The target was the twitching motility protein PilT from Campylobacterales, possibly a single domain of it: MKFKTALMGLLFGFSSLYAKSYYVEAGEMFNVEPQLLWAIAKTESNFDIKALNKNKNGTYDIGIMQINSIHLPELKEKYNIEQEDLYNPRVNIHIGAMILKRCLNKHEGNLVNGVTCYNGRIKDNPYGKKVLEELSLALETYNAKENSSVAQRSN

The starting design was a 91-residue helical minibinder: MSEEEYKEIISQLKLFDYLLEEFIKETEGIKEPSEEDKEILKDRKRLVNILSQEIKSIKELPDVSEEDRKELERYFERIEKKVERLKERLN

The predicted pose of the binder on its target:
């Protein structure tokens, strides 16, 4: 149901794109690597679209990419996006991509710090390295799938 | 249409409204496009057309109550203005 319209549009073309993931879609929108978004989602929630975790400072992290509640006032004011909307994985992944892009820009030239910024503090924080390890695994999985066949379907 | 399906449609329309606003900010800041800017503009034209087709498909969904249709019409009005603004800029 989520990509039904996009699939119908692609059926007219000579392109044999089967389905776009939300990570690819968001990566295109915000000019970030889709596999990096995937690695963050795996690290943050292991793909649990209903994840909700309370932080010590009274904020909480919402959905598949664990969007921090500090963003809710901006999202509501500018876009009428509320917490309930962040349980939609398409919405959550796009907002996560926006936040990651802000972090990457803030730490231009230092990918590890840019990714770590998504989690919060930089000092003594292994988060960026952990995510980049997940990214490495994602790239290996993608290469193995591509070599094995275009006929093979996942999801 | 179930209540859950309707809520998912509303969430997606909120996302489209947000993305189109970001495209407007991004593309209207380009005064004299470089070759890299021309690729960005071309890609945004493609994405706007895709979003426009998704909106059209949502408008044609059956079994939408009159009350839900009024709510959807508010989103369609905002979104379609942004789509037209972008199409004028990108064409």
């Amino acid at each position: 149901m989520k990509f039904k319209t996009a699939l119908m549009g692609l059926l007219f073309g000579f392109s044999s794109l089967y389905a776009k993931s939300y990570y690819v879609e968001a990566g295109e929108m915000f000019n970030v690597e889709p596999q990096l978004l995937w690695a963050i989602a795996k690290t943050e929630s292991n793909f649990d679209i209903k994840a909700l975790n309370k932080n010590k400072n009274g904020t909480y992290d919402i959905g598949i990419m664990q969007i921090n509640s500090i963003h809710l006032p901006e999202l509501k004011e500018k876009y009428n996006i509320e917490q309930e909307d962040l349980y939609n994985p398409r919405v959550n992944i796009h907002i996560g991509a926006m936040i990651l892009k802000r972090c990457l820009n803030k730490h231009e030239g230092n990918l590890v710090n840019g990714v770590t910024c998504y989690n919060g503090r930089i000092k003594d924080n292994p988060y960026g390295k952990k995510v980049l390890e997940e990214l490495s695994l994602a790239l290996e999985t993608y290469n193995a799938k591509e070599n094995s066949s275009v006929a093979q379907r996942s999801n | 249409m179930s209540e859950e399906e309707y809520k998912e449609i509303i969430s997606q329309l909120k996302l489209f409204d947000y993305l189109l606003e970001e495209f407007i900010k991004e593309t209207e800041g380009i005064k004299e496009p470089s070759e890299e800017d021309k690729e960005i503009l071309k890609d945004r034209k493609r994405l706007v057309n895709i979003l426009s087709q998704e909106i059209k498909s949502i408008k044609e969904l059956p079994d939408v109550s009159e009350e839900d249709r009024k709510e959807l019409e508010r989103y369609f009005e905002r979104i379609e203005k942004k789509v037209e603004r972008l199409k004028e800029r990108l064409n």

The site on PilT was mostly helical. Its hydrophobic residues, including M29, F30, Y79, I81, V91, I95 and M98, were joined by H94 and bordered by polar ones such as E28, N80, E84, D85 and R90. The binder laid its first helix across this surface, with additional contacts from the second and third. All structures and binding changes described here came from a computational model, and none was measured. Each variant was made from the baseline, the best design up to that point.

## Variant 1: K14A+L19A+E54K

Binder K14 formed a salt bridge with target D85 and a hydrogen bond to the N80 backbone, L19 rested against target M29, F30 and H94, and E54 paired with target R90. The combination was predicted to impair binding severely, and the model could not place the binder reliably. The alanines removed polar and hydrophobic contacts while the lysine reversed a charge near R90, so any of these could have contributed.

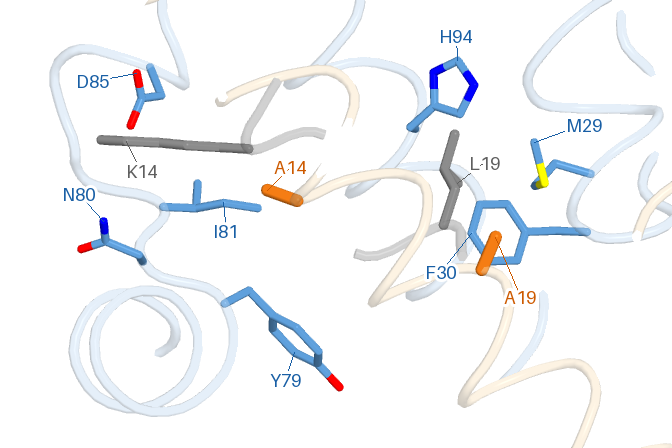
K14A and L19A are shown with target M29, F30, N80, D85 and H94, with old side chains in gray, new ones in orange and target residues in blue. Each close-up shows one of several predicted models, with close polar atoms joined by dashes; only those that persist from model to model count as bonds in the text.

## Variant 2: Y18L+E22S+R44L

Binder Y18 lay among target F30, Y79, I95 and M98, E22 hydrogen-bonded to target Y79, and R44 only grazed target E28 and M29. This variant scored far below the baseline and gave no trustworthy complex. Serine may have been too short to reach a partner, but the three mutations could not be judged separately.

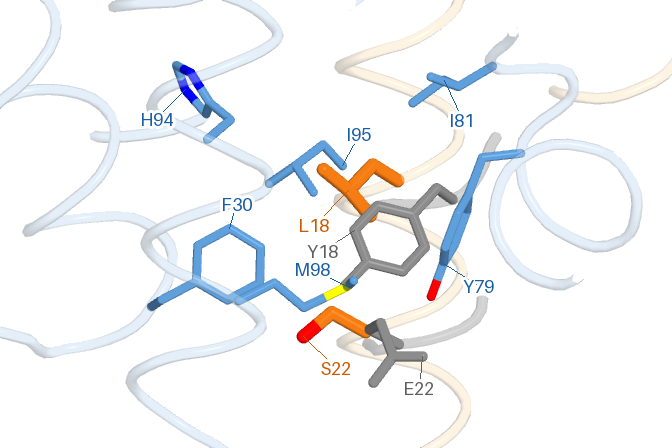
Y18L and E22S are shown with target F30, Y79, I95 and M98.

## Variant 3: K7L+F16L+L47E

Binder K7 made a salt bridge with target E84, F16 leaned on target R90, and L47 touched target M29. In silico the triple mutant underperformed badly, leaving its placement uncertain. Losing an ion pair and putting a carboxylate beside methionine were both plausible costs.

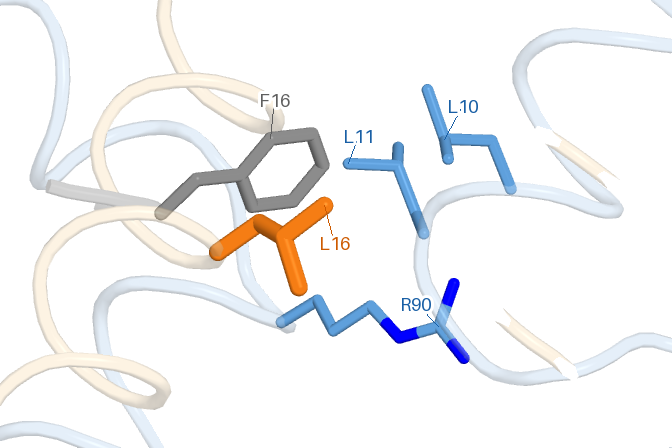
F16L is shown with target L10, L11 and R90.

## Variant 4: R89I

Binder R89, on the third helix, had no persistent contact with PilT. The mutant scored about level with the baseline and was not kept. Isoleucine made no lasting contact either, which probably explained the indifference.

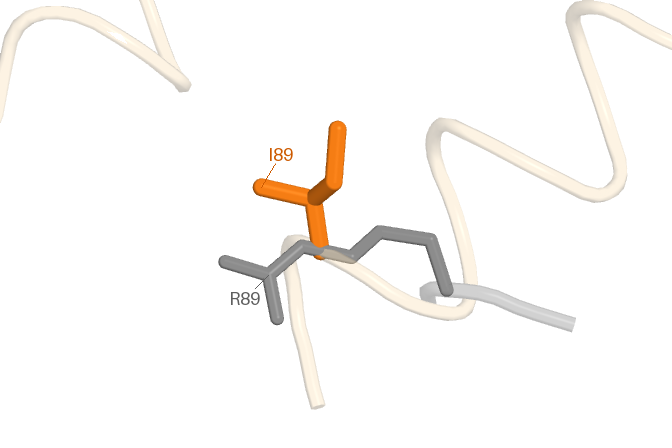
R89I is shown with no target residue close enough to be drawn.

## Variant 5: F16R+E22Q

These mutations replaced the binder's aromatic contact with target R90 and its hydrogen-bonding partner for target Y79. A large loss of binding was predicted, with no well-defined complex. Arginine at position 16 could have repelled R90, although the effect of the glutamine was not isolated.

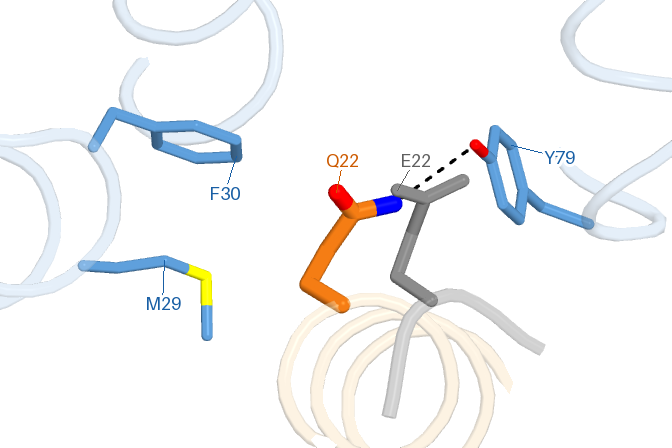
E22Q is shown with target M29, F30 and Y79.

## Variant 6: Y18R

Here binder Y18, in its niche among target F30, Y79, I95 and M98, was mutated alone. The variant fell far below the baseline's score and could not be docked with confidence. This largely nonpolar patch probably had little to offer a buried guanidinium group in exchange for the water it would lose.

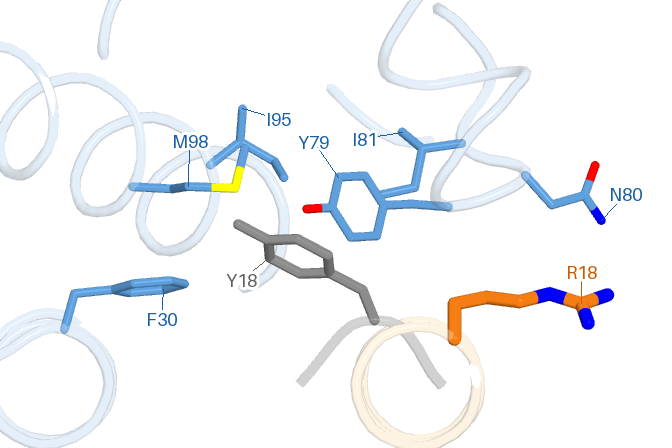
Y18R is shown with target F30, Y79, I95 and M98.

## Variant 7: S11A+Q12Y+E54I

Binder S11 hydrogen-bonded to target D85 and touched N88. Binder Q12 and E54 both engaged target R90, through a hydrogen bond and a salt bridge respectively. The set was predicted to impair binding greatly, and no reliable arrangement emerged. Stripping several polar partners from the target's charged residues at once was a likely cause.

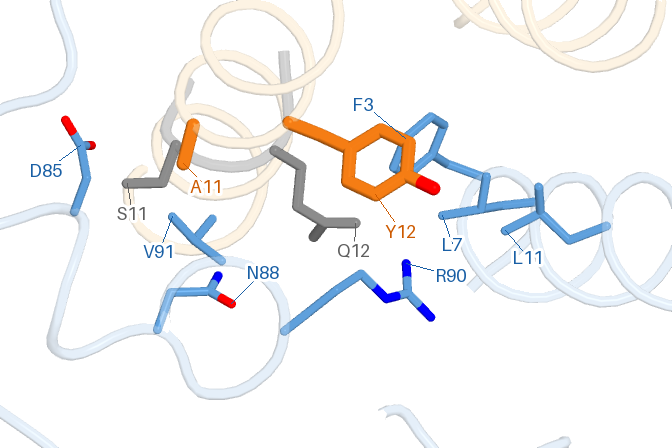
Q12Y and S11A are shown with target D85, N88, R90 and V91.

## Variant 8: L15A+E54I+E77Q

Binder L15 nestled against target R90, V91 and H94, E54 paired with R90, and E77 made no regular contact. The variant underperformed by a wide margin in silico, and its position on PilT was unresolved. Alanine probably left a gap over V91, compounded perhaps by the missing salt bridge.

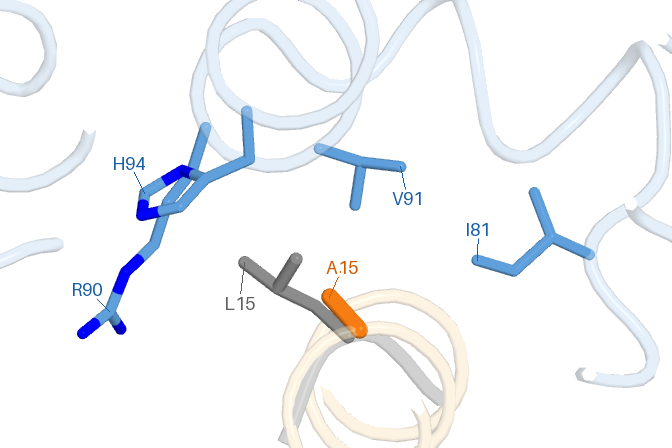
L15A is shown with target I81, R90, V91 and H94, with the variant laid onto the earlier design's pose.

## Variant 9: E22H

Binder E22, still hydrogen-bonded to target Y79, was now mutated on its own. Histidine was predicted to improve binding greatly, and this variant became the baseline. The binder settled into a different position, with H22 lying against target F30 and no longer bonded to Y79. A polar but flat, largely neutral ring probably suited the edge of this hydrophobic patch better than a carboxylate had.

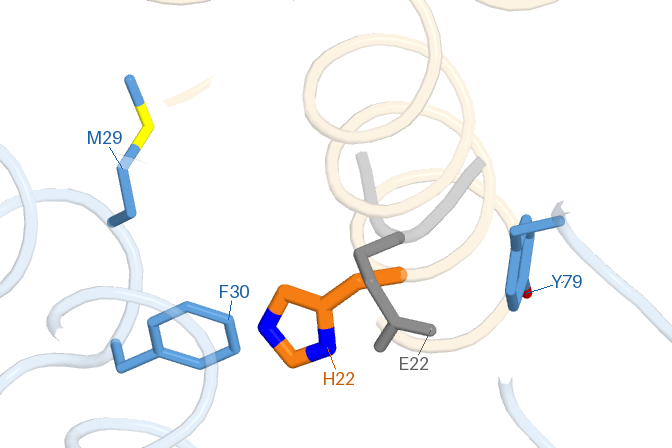
E22H is shown with target M29, F30 and Y79.

## Variant 10: Y18L+T27V+L47I

Binder Y18 had started out against target F30, Y79, I95 and M98, L47 touched target M29, and T27 had no consistent partner. The variant scored clearly above the baseline, and all three mutations were carried forward.

Binder L18 now met target Y79, I81 and M98, I47 reached target E28 as well as M29, and V27 stayed out of contact. Binder E26 gained a hydrogen bond to target N31, while S11 fitted less snugly against target D85. No mutation could claim the gain alone, but leucine was evidently acceptable at position 18. Its poor showing in variant 2 may have reflected its companions or the absence of H22.

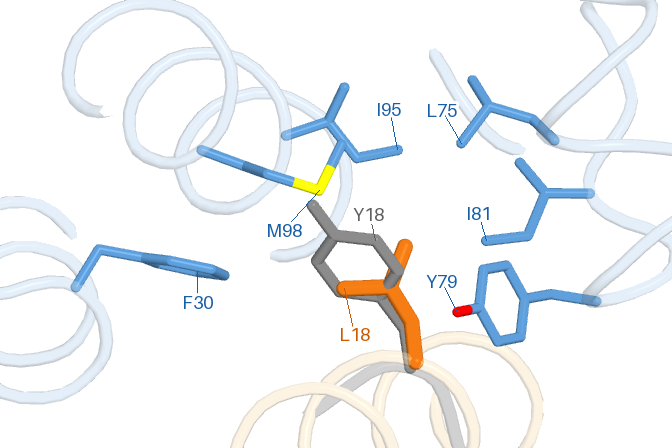
Y18L is shown with target F30, Y79, I81 and M98, with the old binder laid onto the new pose.

## Variant 11: L18I+Y75Q

Binder L18 sat against target Y79, I81 and M98, and binder Y75 hydrogen-bonded to target N80 from the third helix. Together the mutations were predicted to impair binding sharply, and the model found no dependable complex. Isoleucine branches nearer the backbone and may have fitted poorly, or glutamine may have been too short to reach N80.

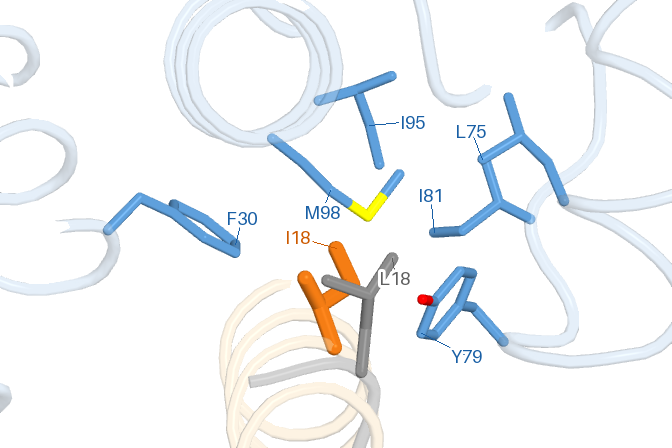
L18I is shown with target F30, Y79, I81 and M98.

## Variant 12: R44Q

In this baseline, binder R44 hydrogen-bonded to the backbone of target E28 and M29. The glutamine variant underperformed in silico, by a clear though moderate margin. Q44 held no lasting contact, and the binder moved, losing the bond from its E26 to target N31 and the contact from its D17 to target Y79. Binder S11 regained its fit against target D85, but binder E54 approached the like-charged target E25. Arginine's reach and hydrogen-bond donors apparently helped secure this edge.

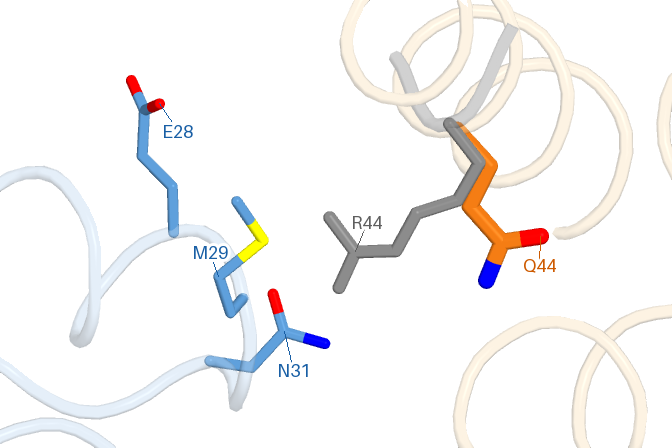
R44Q is shown with target E28, M29 and N31.

## Variant 13: E8T+E21D

Binder E8 only brushed target N88, while E21 lay against target Y79. The pair outperformed the baseline in silico, and both mutations were kept. Binder D21 preserved the contact with Y79 and added a hydrogen bond, T8 remained marginal, and S11 again fitted closely against target D85. The shorter carboxylate may have been better placed for the tyrosine, though it was not tested without E8T.

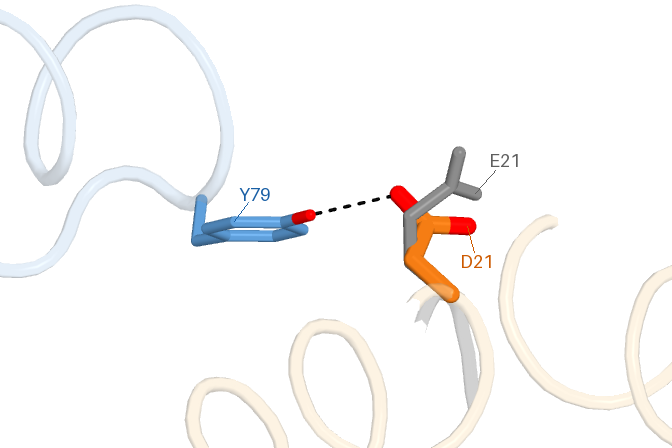
E21D is shown with target Y79.

## Variant 14: L15A+H22E+I47L

Binder L15 contacted target R90, V91 and H94. Binder H22 rested on target F30 and now hydrogen-bonded to the M29 backbone, while I47 touched the same methionine. The variant scored far below the baseline, with no credible docking. It undid the favorable histidine mutation and again truncated L15, and either could have been costly.

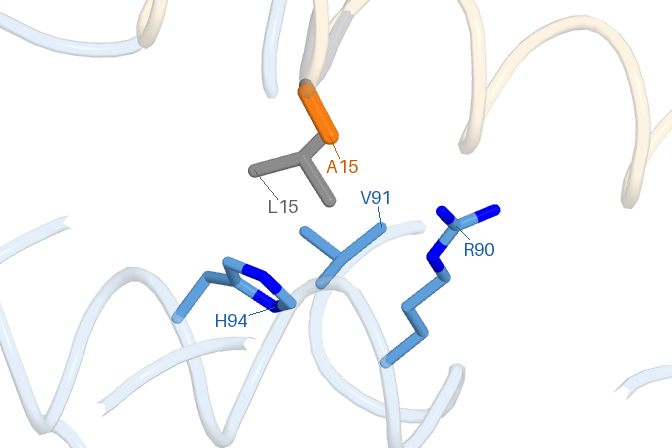
L15A is shown with target R90, V91 and H94, with the variant laid onto the earlier design's pose.

## Variant 15: K14R+L19A

Binder K14 engaged target N80, I81 and D85, and L19 spanned target M29, F30 and H94. A steep drop in binding was predicted. R14 kept the salt bridge and backbone hydrogen bond, but A19 reached only M29. As the binder slid, L18 met target F30 and H22 met target K101, while K7 and S11 lost their bonds to target E84 and D85. Lost bulk at position 19 seemed a likely cause, although the larger arginine could also have disturbed its neighbors.

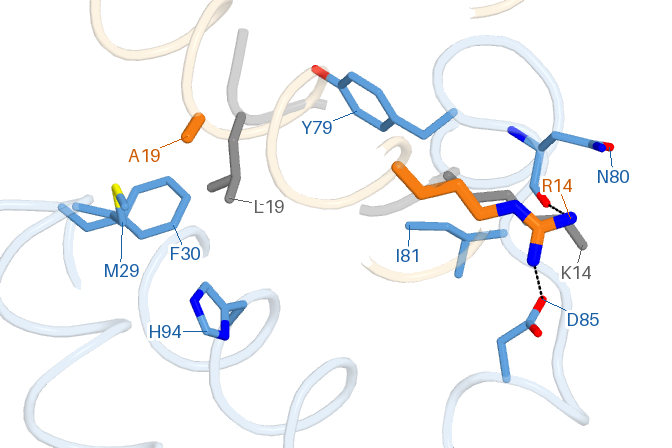
K14R and L19A are shown with target M29, F30, N80, D85 and H94.

## Variant 16: L19F+D21N

Binder L19 bridged target M29, F30 and H94, and D21 hydrogen-bonded to target Y79. This pair underperformed heavily in silico. F19 kept M29 and H94 but lost F30, and N21 merely skimmed target K78 and Y79. The repositioned binder also lost the contacts of its D17, L18 and E26 with target Y79, M98 and N31 respectively. The larger ring may have pushed the helix out of place, or the amide may have been a poorer partner for Y79.

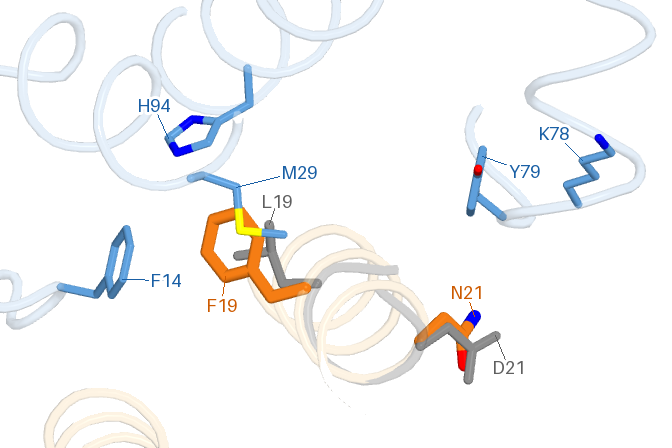
L19F and D21N are shown with target M29, K78, Y79 and H94, with the old binder laid onto the new pose.

## Variant 17: L15Y

Binder L15, seated against target R90, V91 and H94, was the only residue changed. Tyrosine was predicted to impair binding drastically, and the binder could no longer be placed with confidence. The space was probably too tight for the ring. Together with the alanine variants, this suggested a close fit around leucine.

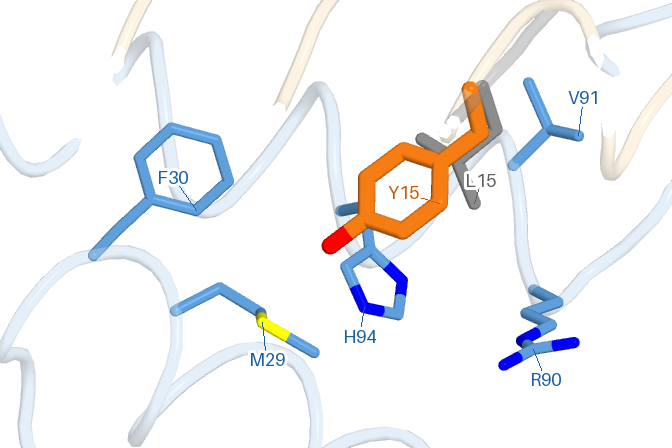
L15Y is shown with target F30, R90, V91 and H94, with the variant laid onto the earlier design's pose.

## Variant 18: S11R

Binder S11 lay close against target D85 and hydrogen-bonded to it. The arginine variant scored well beneath the baseline, a large loss that left no reliable complex. Although its charge complemented target E84 and D85, the long side chain probably had no room where serine had fitted.

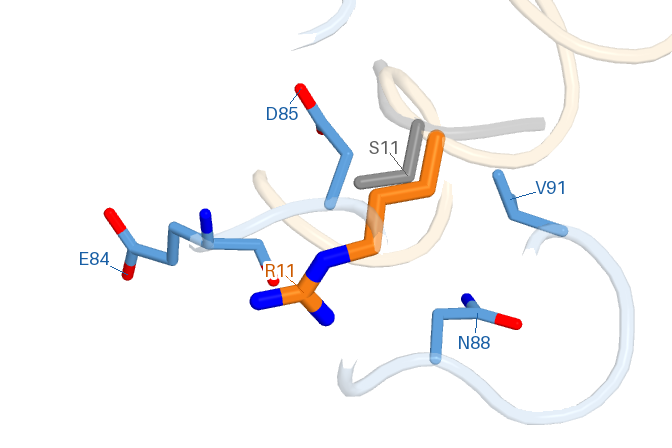
S11R is shown with target E84, D85, N88 and V91, with the variant laid onto the earlier design's pose.

## What the predictions favored

The best design was variant 13, which carried E8T+Y18L+E21D+E22H+T27V+L47I and scored far above the start, with a confidently modelled interface: MSEEEYKTIISQLKLFDLLLDHFIKEVEGIKEPSEEDKEILKDRKRIVNILSQEIKSIKELPDVSEEDRKELERYFERIEKKVERLKERLN

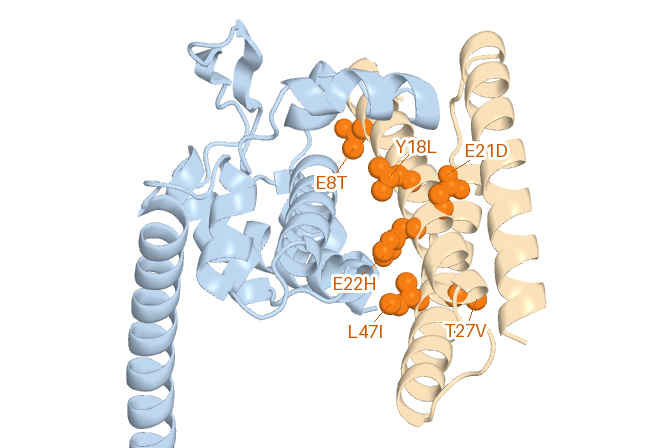
The final complex is shown with the target in pale blue, the binder in pale orange and the side chains that differ from the start as orange spheres.

The predictions favored a first helix with medium-sized hydrophobic side chains at its center: binder L15 against target R90, V91 and H94, L18 against Y79 and M98, and L19 against M29, F30 and H94. Beside them, binder H22 gave the clearest single gain, lying on target F30 and bonding to the M29 backbone. Binder F23 and I47 covered M29 further.

Around this core, the model preferred polar groups of suitable length. Binder S11 and K14 served target D85, D21 bonded to target Y79, and R44 reached the backbone of target E28 and M29. Binder K7 paired with target E84, Y75 bonded to target N80, and Q12, F16 and E54 surrounded target R90, although these were changed only in combinations, so their individual worth remained uncertain.

The predictions argued against bulk at binder position 11, tyrosine at 15, a positive charge at 18, glutamate at 22 and a shorter, neutral side chain at 44. Every variant that shrank or enlarged L15 or L19 also scored poorly. On this surface, the model favored side chains that matched the available space as well as the chemistry.